# Mutating a nanobody against a cyanobacterial toxin

The target, a toxin from Cyanophyceae: MAAQRELSPQAQEDLIEIWSYIAQFSEEAADRIIDTIYQKADLLAQSPYMGKERSELHPSLRSFVIEKYVLFYRPIEENGIEVVRVLHGARDIEQLL

The starting binder, a nanobody (VHH): QVQLQESGGGLVQAGGSLRLSCAKSGRRISLKRMGWFRQAPGKEREFVAAINLKSGSTNYADSVKGRFTILRDKGMNTAYLQMNSLEPEDTAVYYCAASMTPSNLRSDYIFWGQGTQVTVSS

Predicted complex (target, then binder):
């Protein structure tokens, strides 16, 4: 049975913003990074504890680096993850979480 | 932001036809798949049909195969659902949905319309 992967409403908006920003320069690159983010999220859903523990930011929060972005997620009880945010690594992450 | 708007719903007698339309508006974004879901009173929302916007490849729920046809307009980010040989059991609110990936996983449909009522009378 495939592991569950959910995107929070804010994570969904994060993906739209990422696509929009990169597409100003290249739609092909924007499509590629979105595909990569989904692929890594699916990988994490199958191994929820693989990412770095970030309990200093929020209980149960974990992170995983994808190119210049950081995917923030939490494991969910029935095997899988919820993606909480996807943020550019240069941003002030504590203010955004 | 990104908005999906359904149209074409209404009341039709059994055996009749309707064509639903779903148009994307608002912020520009690359959609890879569009689809239709429906929800009858007292039931869960269920998949009806989807189309890969680039390849034209389609998927249908078994309950509508041969009666419904999903189509796309490449230049307009618009999907259509042609519904023929309608039955009372097709009565539902029909929702347009879209995805930024080509996969047909329900969790990948992150854009949703408000829904349009289709009622099929005996």
């Amino acid at each position: 049975m495939a592991a569950q992967r959910e995107l929070s409403p804010q994570a969904q908006e994060d993906l739209i913003e990422i696509w929009s920003y990169i597409a100003q320069f290249s739609e092909e690159a924007a499509d590629r990074i979105i595909d990569t983010i989904y692929q890594k999220a699916d990988l994490l859903a199958q191994s929820p504890y693989m990412g770095k523990e970030r309990s200093e930011l929020h209980p149960s929060l974990r992170s995983f680096v994808i190119e210049k972005y950081v995917l923030f997620y939490r494991p969910i009880e029935e095997n899988g993850i919820e993606v909480v945010r996807v943020l550019h690594g240069a941003r002030d992450i504590e203010q955004l979480l | 932001q990104v908005q999906l708007q359904e149209s074409g719903g209404g009341l039709v007698q059994a055996g009749g036809s309707l064509r639903l339309s779903c148009a994307k508006s608002g912020r520009r974004i690359s959609l890879k798949r569009m689809g239709w879901f429906r929800q009858a009173p007292g039931k869960e929302r269920e998949f009806v049909a989807a189309i890969n916007l680039k390849s034209g490849s389609t998927n249908y729920a078994d309950s509508v195969k041969g009666r419904f046809t999903i189509l796309r307009d490449k230049g307009m980010n618009t999907a259509y659902l042609q519904m023929n040989s309608l039955e009372p059991e097709d009565t539902a609110v029909y929702y347009c949905a879209a995805s930024m990936t080509p996969s047909n996983l329900r969790s990948d449909y992150i854009f949703w319309g408000q829904g349009t009522q289709v009622t099929v009378s005996s």

Residues are numbered sequentially along each chain, not by an antibody scheme. All structures and binding outcomes here come from prediction rather than measurement.

The site is mostly helical. Target Ile16, Trp19, Ile34 and Tyr38 offer hydrophobic surface, accompanied by polar Gln12 and Ser20 and charged Arg5, Glu27 and Asp31. The binder meets them with CDR1 (contacts from Arg27 to Lys32) and CDR3 (from Met100 to Phe111). Each round mutates the best design so far and is judged against it.

## Round 1: Ser30Thr/Lys32Ser/Ser107Glu

Binder Ser30 rests on target Trp19 and hydrogen-bonds to target Asp31, which also forms a salt bridge with binder Lys32. Binder Ser107 grazes target Arg5. Compared with the starting design, these mutations produce much looser predicted binding and are dropped. No reliable pose emerges, but serine cannot supply the salt bridge, which may contribute.

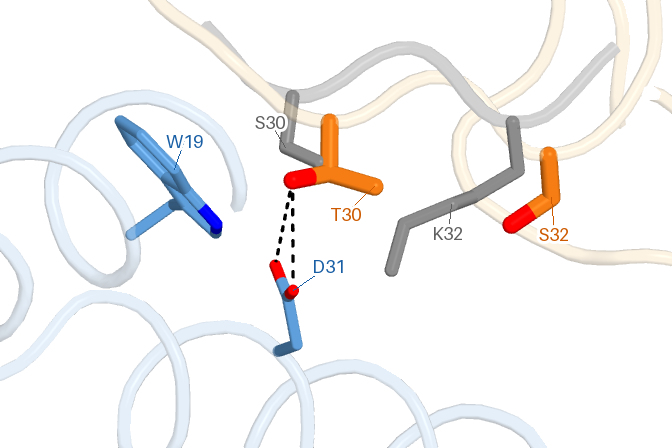
Ser30Thr and Lys32Ser near target Trp19 and Asp31, with old side chains gray, new ones orange and target residues blue. In every panel, a dashed line is a polar contact in that particular model; a bond that most other predictions lack is treated as absent in the text.

## Round 2: Met100Leu/Thr101Ile/Ser107Glu

Binder Met100 lies against target Trp19 and Ile34, Thr101 against target Tyr38, and Ser107 just reaches target Arg5. Under these mutations, predicted affinity hardly moves, so the starting design stays. Leu100 contacts target Leu15, Ile34 and Tyr38, Ile101 keeps its partner, and Glu107 has none. Binder Ser30 loses its hydrogen bond while Arg27 and Lys32 add packing, so gains and losses may cancel.

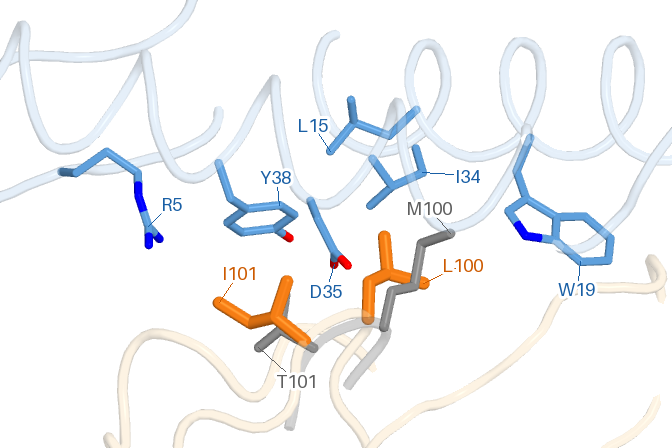
Met100Leu and Thr101Ile near target Leu15, Trp19, Ile34 and Tyr38.

## Round 3: Asn52Arg/Thr101Ile/Ser107Glu

Binder Asn52, in CDR2, has no lasting target contact, while Thr101 meets target Tyr38 and Ser107 brushes target Arg5. For this variant, predicted affinity improves, and all three mutations are carried forward. The contacts are essentially unchanged and do not explain the gain. Isoleucine may suit the aromatic ring better, but nothing isolates it.

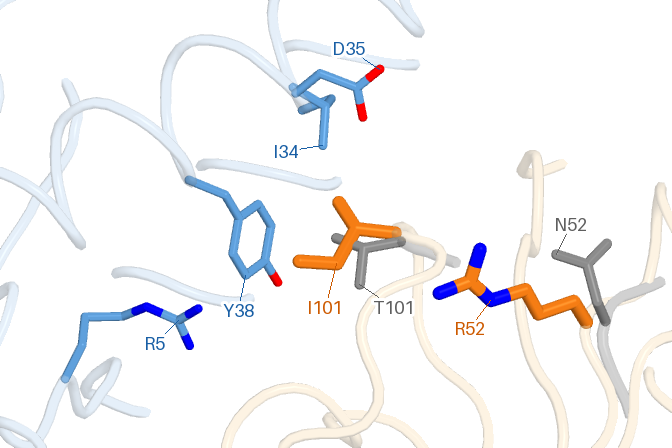
Thr101Ile and Asn52Arg, shown with target Ile34, Asp35 and Tyr38.

## Round 4: Arg27Tyr

Binder Arg27 hydrogen-bonds to target Ser20. The model output for Arg27Tyr is greatly impaired binding, so arginine stays. Tyr27 leans on target Ile16 without that hydrogen bond. Ring packing apparently cannot replace a long, positively charged hydrogen-bond donor on this acid-rich target.

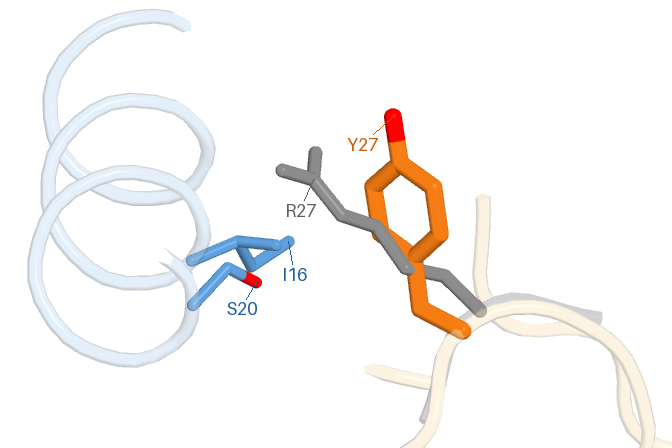
Arg27Tyr near target Ile16 and Ser20.

## Round 5: Arg27Trp/Ile29Trp/Ser30Tyr

Binder Arg27 bonds to target Ser20, Ile29 covers target Ile16 and Trp19, and Ser30 touches the same tryptophan. The variant is predicted to be strongly affinity-lowering and is discarded. Trp27 finds no stable partner, Trp29 keeps only target Trp19, and Tyr30 meets target Ile16 and Trp19. The binder shifts and its Arg28 loses the salt bridge to target Glu27, suggesting too much bulk in CDR1.

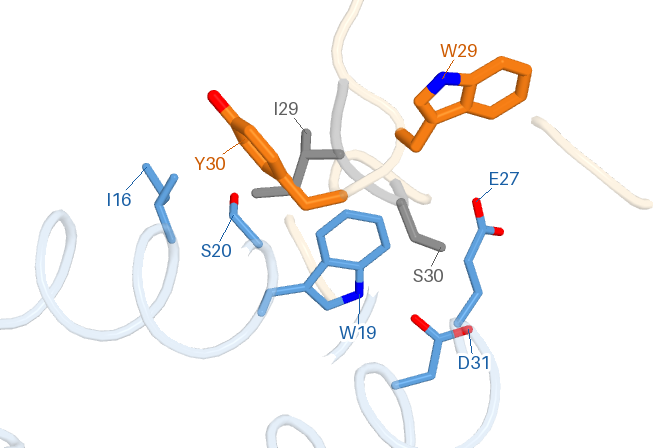
Ser30Tyr and Ile29Trp near target Ile16, Trp19 and Glu27.

## Round 6: Arg28Lys/Gly56Ala/Leu105Arg

Binder Arg28 pairs with target Glu27, while Gly56 (CDR2) and Leu105 (CDR3) make no consistent contact. Modeling suggests that the binder gains affinity, and all three mutations are kept. Lys28 retains the salt bridge and adds packing on target Trp19, and Ala56 stays unengaged. Arg105 forms a salt bridge with target Asp42 despite lying near the like-charged target Arg5. Either new contact could account for the gain.

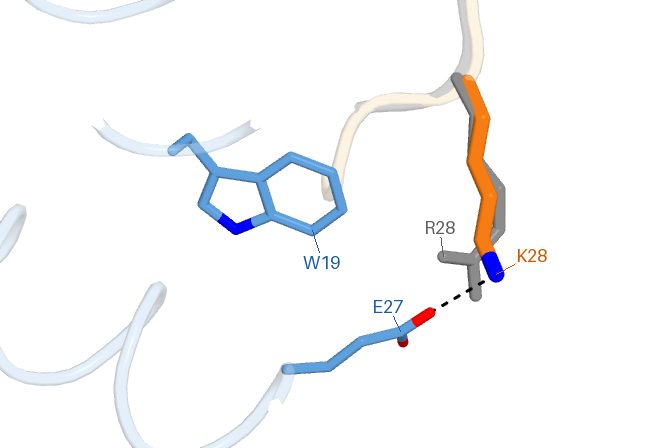
Arg28Lys near target Trp19 and Glu27.

## Round 7: Lys32His/Met100Ile/Ile101Val

Binder Lys32 pairs with target Asp31, Met100 contacts target Trp19 and Ile34, and Ile101 contacts target Tyr38. Against the best design so far, the mutations produce much looser predicted binding and are dropped. His32 scarcely reaches the aspartate, Ile100 trades target Trp19 for Leu15 and Tyr38, and Val101 keeps its partner. A similar trade is tolerated in round 2, so the lost salt bridge is the likelier cause.

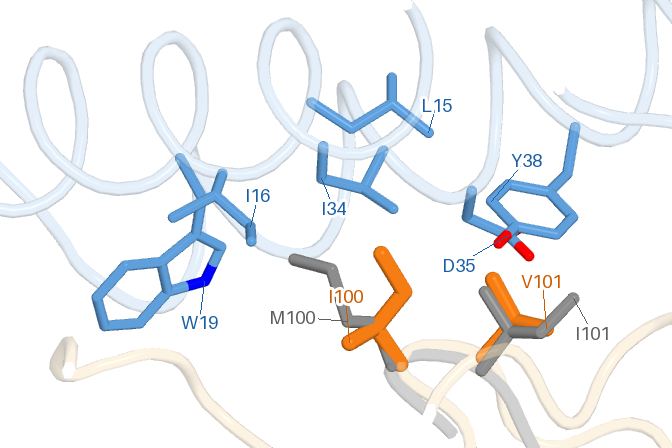
Met100Ile and Ile101Val near target Leu15, Trp19, Ile34 and Tyr38.

## Round 8: Lys28Tyr/Glu107Gln/Phe111Tyr

Binder Lys28 engages target Trp19 and Glu27, Glu107 grazes target Arg5, and Phe111 sits on target Ile16. Under these mutations, predicted affinity moves sharply downward, and none is kept. The packing survives and Gln107 gains a backbone hydrogen bond with target Arg5, but Tyr28 reduces the salt bridge to a hydrogen bond. That lost charge, or Tyr111's hydroxyl near hydrophobic surface, may be responsible.

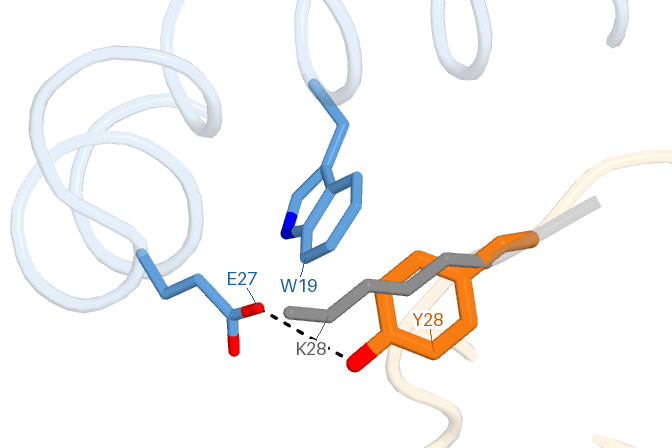
Lys28Tyr near target Trp19 and Glu27.

## Round 9: Ile29Leu/Ile101Glu/Arg105Asp

Binder Ile29 contacts target Ile16 and Trp19, Ile101 meets target Tyr38, and Arg105 pairs with target Asp42. For this variant, computed affinity declines steeply, and it is set aside. Leu29 keeps both partners, but Asp105 disengages. Glu101 pairs with target Arg5 yet sits near target Asp42, and binder Lys32 switches from target Asp31 to Asp35. Added negative charge probably suits this acidic helix poorly.

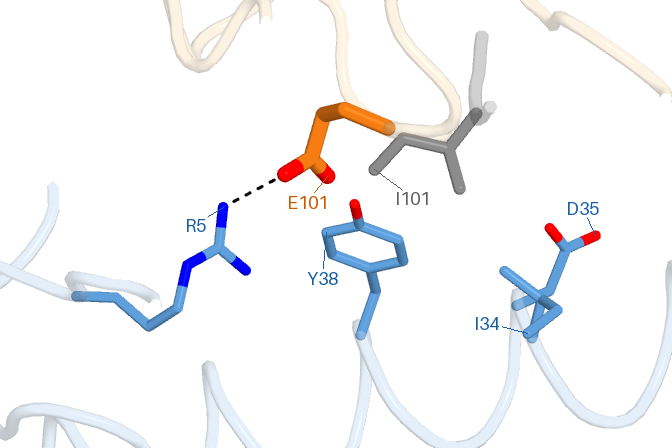
Ile101Glu near target Arg5, Asp35 and Tyr38.

## Round 10: Ser30Thr/Ile101Pro/Glu107Leu

Binder Ser30 contacts target Trp19 and Asp31, Ile101 rests on target Tyr38, and Glu107 skims target Arg5. The model output is severely impaired binding, and the mutations are dropped. The binder cannot be placed reliably, so contacts offer no explanation. Proline may distort CDR3 by restricting its backbone.

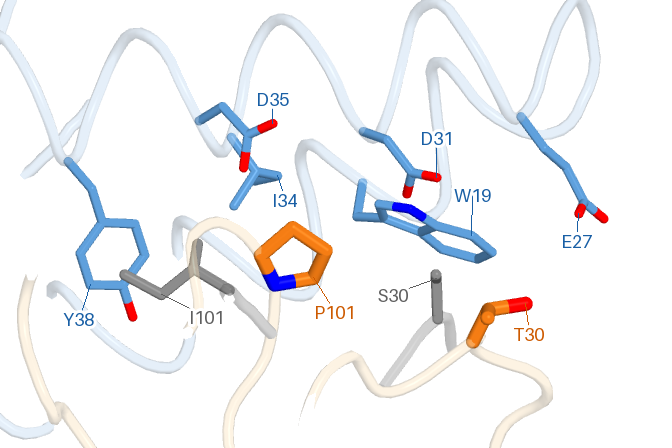
Ile101Pro and Ser30Thr laid onto the earlier design's pose, near target Trp19, Asp31 and Tyr38.

## Round 11: Ile110Leu

Binder Ile110 lies against target Gln12. Ile110Leu is predicted to be affinity-lowering, so isoleucine stays. Leu110 touches the same residue, leaving the loss unexplained by contacts. Isoleucine's branching close to the backbone may fit better here.

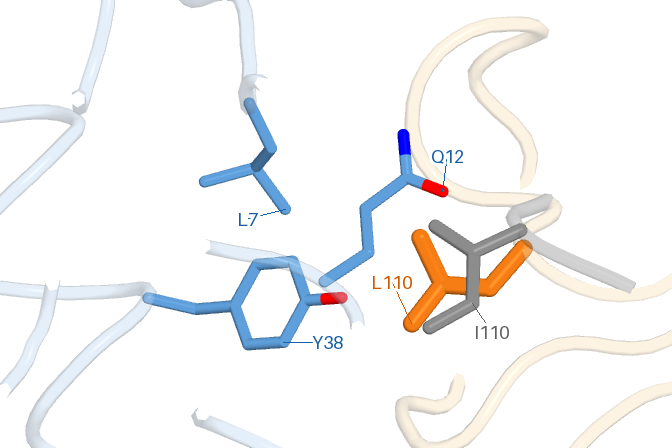
Ile110Leu near target Leu7, Gln12 and Tyr38.

## Round 12: Ser30Gly/Ile101Gly/Asp108Glu

Binder Ser30 engages target Trp19 and Asp31, Ile101 meets target Tyr38, and Asp108 forms a salt bridge with target Arg5. Modeling suggests that the binder loses affinity, and the variant is discarded. Glu108 keeps its bridge, but both glycines make only glancing contact. Binder Lys32 moves from target Asp31 to Asp35, and Arg105 releases target Asp42. Removing side chains probably costs packing and loosens both loops.

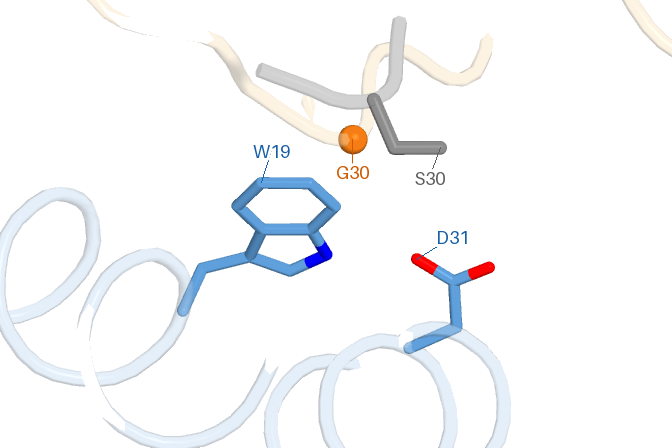
Ser30Gly near target Trp19 and Asp31.

## Round 13: Arg33Thr

Binder Arg33, in CDR1, has no persistent target contact. Compared with the best design so far, Arg33Thr produces tighter predicted binding and is carried forward. Thr33 also stays off the target, but binder Ile101 now reaches target Asp35, and Glu107 gains a backbone hydrogen bond with target Arg5. The effect seems indirect, perhaps because a smaller neighbor lets CDR3 settle.

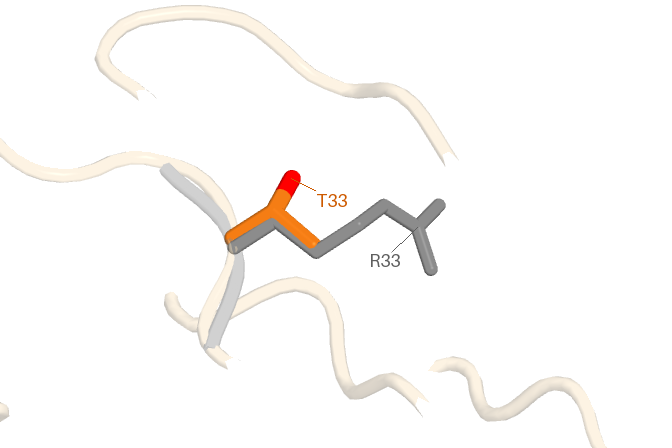
Arg33Thr, with no target residue close enough to draw.

## Round 14: Ser30Thr/Arg105Lys/Asp108Glu

Binder Ser30 contacts target Trp19 and Asp31, while Arg105 and Asp108 pair with target Asp42 and Arg5, respectively. Under these mutations, predicted affinity moves far downward, and none is kept. Thr30 and Glu108 retain their partners, but Lys105 does not. Salt bridges from binder Arg27 to target Glu17 and from binder Lys32 to target Asp31 also break, the lysine turning to target Asp35. Even charge-preserving swaps appear able to upset these pairings.

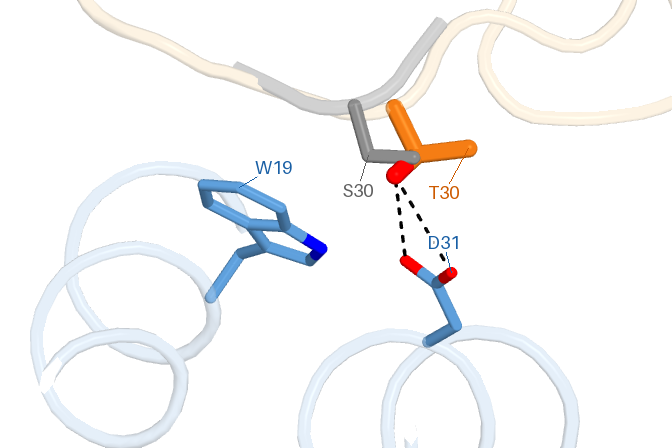
Ser30Thr near target Trp19 and Asp31.

## Round 15: Ser30Ile/Met100Thr/Ile101Arg

Binder Ser30 meets target Trp19 and Asp31, Met100 meets target Trp19 and Ile34, and Ile101 meets target Asp35 and Tyr38. For this variant, predicted affinity declines greatly, and it is dropped. No dependable pose is found. Losing the serine hydroxyl and putting polar groups against hydrophobic surface are both plausible causes.

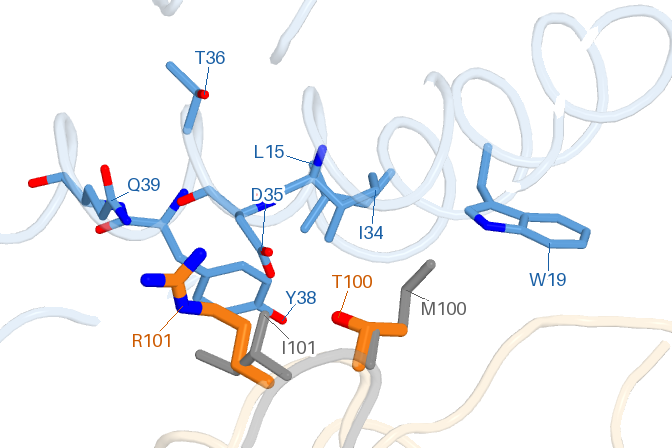
Ile101Arg and Met100Thr laid onto the earlier design's pose, near target Trp19, Ile34, Asp35 and Tyr38.

## Round 16: Met100Phe

Binder Met100 nestles against target Trp19 and Ile34. The model output for Met100Phe is heavily impaired binding, so methionine stays. Phe100 adds target Leu15 and Ile16 to those partners, but binder Ile29 loses target Ile16, and binder Arg27 and Lys28 lose their salt bridges. The rigid ring seems to win its contacts by crowding CDR1.

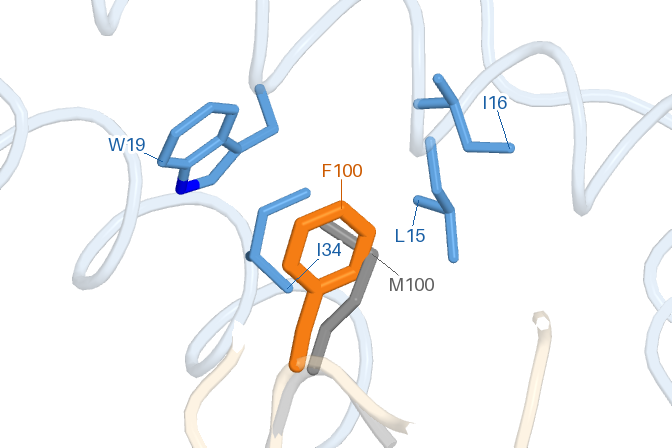
Met100Phe near target Leu15, Ile16, Trp19 and Ile34.

## Round 17: Ile29Val/Ile101Leu/Phe111Tyr

Binder Ile29 spans target Ile16 and Trp19, Ile101 spans target Asp35 and Tyr38, and Phe111 touches target Ile16. The variant is predicted to be strongly affinity-lowering and is set aside. Leu101 and Tyr111 keep their partners, but Val29 loses target Trp19 and binder Arg27 loses target Glu17. The shorter valine may be the cause, as may Tyr111, which is shared with round 8.

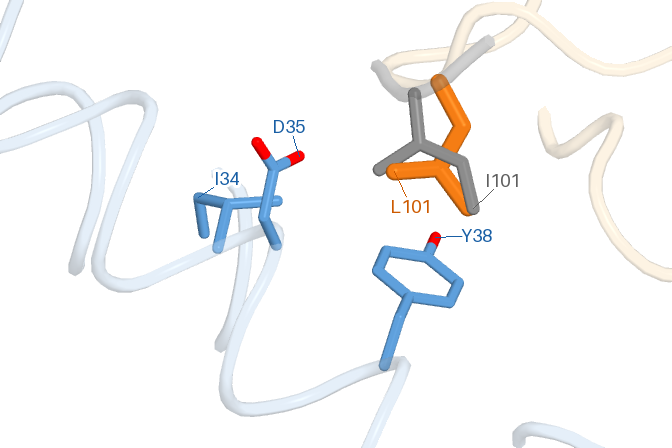
Ile101Leu near target Ile34, Asp35 and Tyr38.

## Round 18: Arg27Asn/Ile101Phe/Arg105Thr

Binder Arg27 engages target Ile16, Glu17 and Ser20, Ile101 contacts target Asp35 and Tyr38, and Arg105 pairs with target Asp42. Modeling suggests that the binder loses much of its affinity, and the mutations are dropped. The pose is uncertain, though removing both arginines from their acidic partners is a plausible reason.

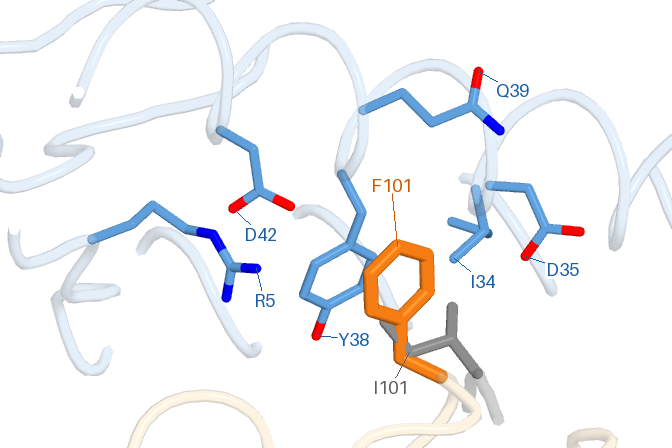
Ile101Phe near target Asp35, Tyr38 and Asp42.

## The final design

The best design overall carries Arg28Lys/Arg33Thr/Asn52Arg/Gly56Ala/Thr101Ile/Leu105Arg/Ser107Glu, from rounds 3, 6 and 13. It is predicted to bind far better than the start, with a confidently modeled interface.

Its sequence: QVQLQESGGGLVQAGGSLRLSCAKSGRKISLKTMGWFRQAPGKEREFVAAIRLKSASTNYADSVKGRFTILRDKGMNTAYLQMNSLEPEDTAVYYCAASMIPSNRREDYIFWGQGTQVTVSS

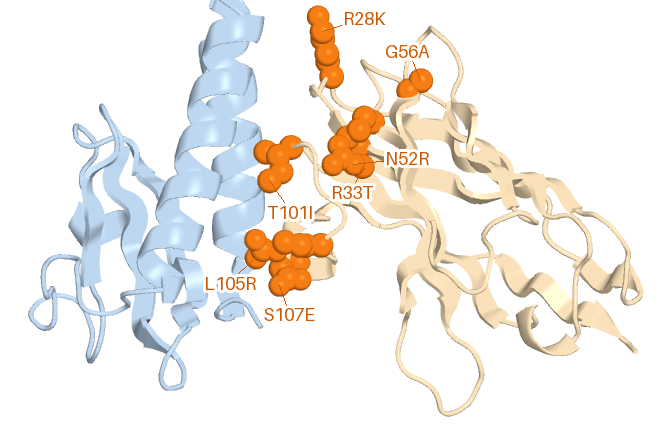
The whole final complex, with the target pale blue, the binder pale orange and side chains that differ from the start as orange spheres.

## What this target wants from a binder

The predictions favor a closely fitted hydrophobic center: binder Ile29, Met100 and Phe111 over target Ile16, Trp19 and Ile34, with binder Ile101 on target Tyr38 and Ile110 on target Gln12. Shape appears to matter more than added contact, since Met100Phe and Ile110Leu each lower predicted affinity alone.

Around that center, they favor long, positive side chains facing the target's acids. Binder Arg27, Lys28, Lys32 and Arg105 pair with target Glu17, Glu27, Asp31 and Asp42, respectively, while binder Asp108 and a backbone hydrogen bond from Glu107 hold target Arg5. They also favor a small serine at binder position 30, hydrogen-bonded to target Asp31, and threonine over arginine at position 33, which makes no steady contact itself.

The predictions argue against aromatic residues at binder positions 27 to 30, acids at 101 and 105, tyrosine at 111, and any replacement tried for Ile29, Ser30 or Lys32. Of these warnings only Arg27Tyr is tested alone, so the rest are inferences from combined mutations.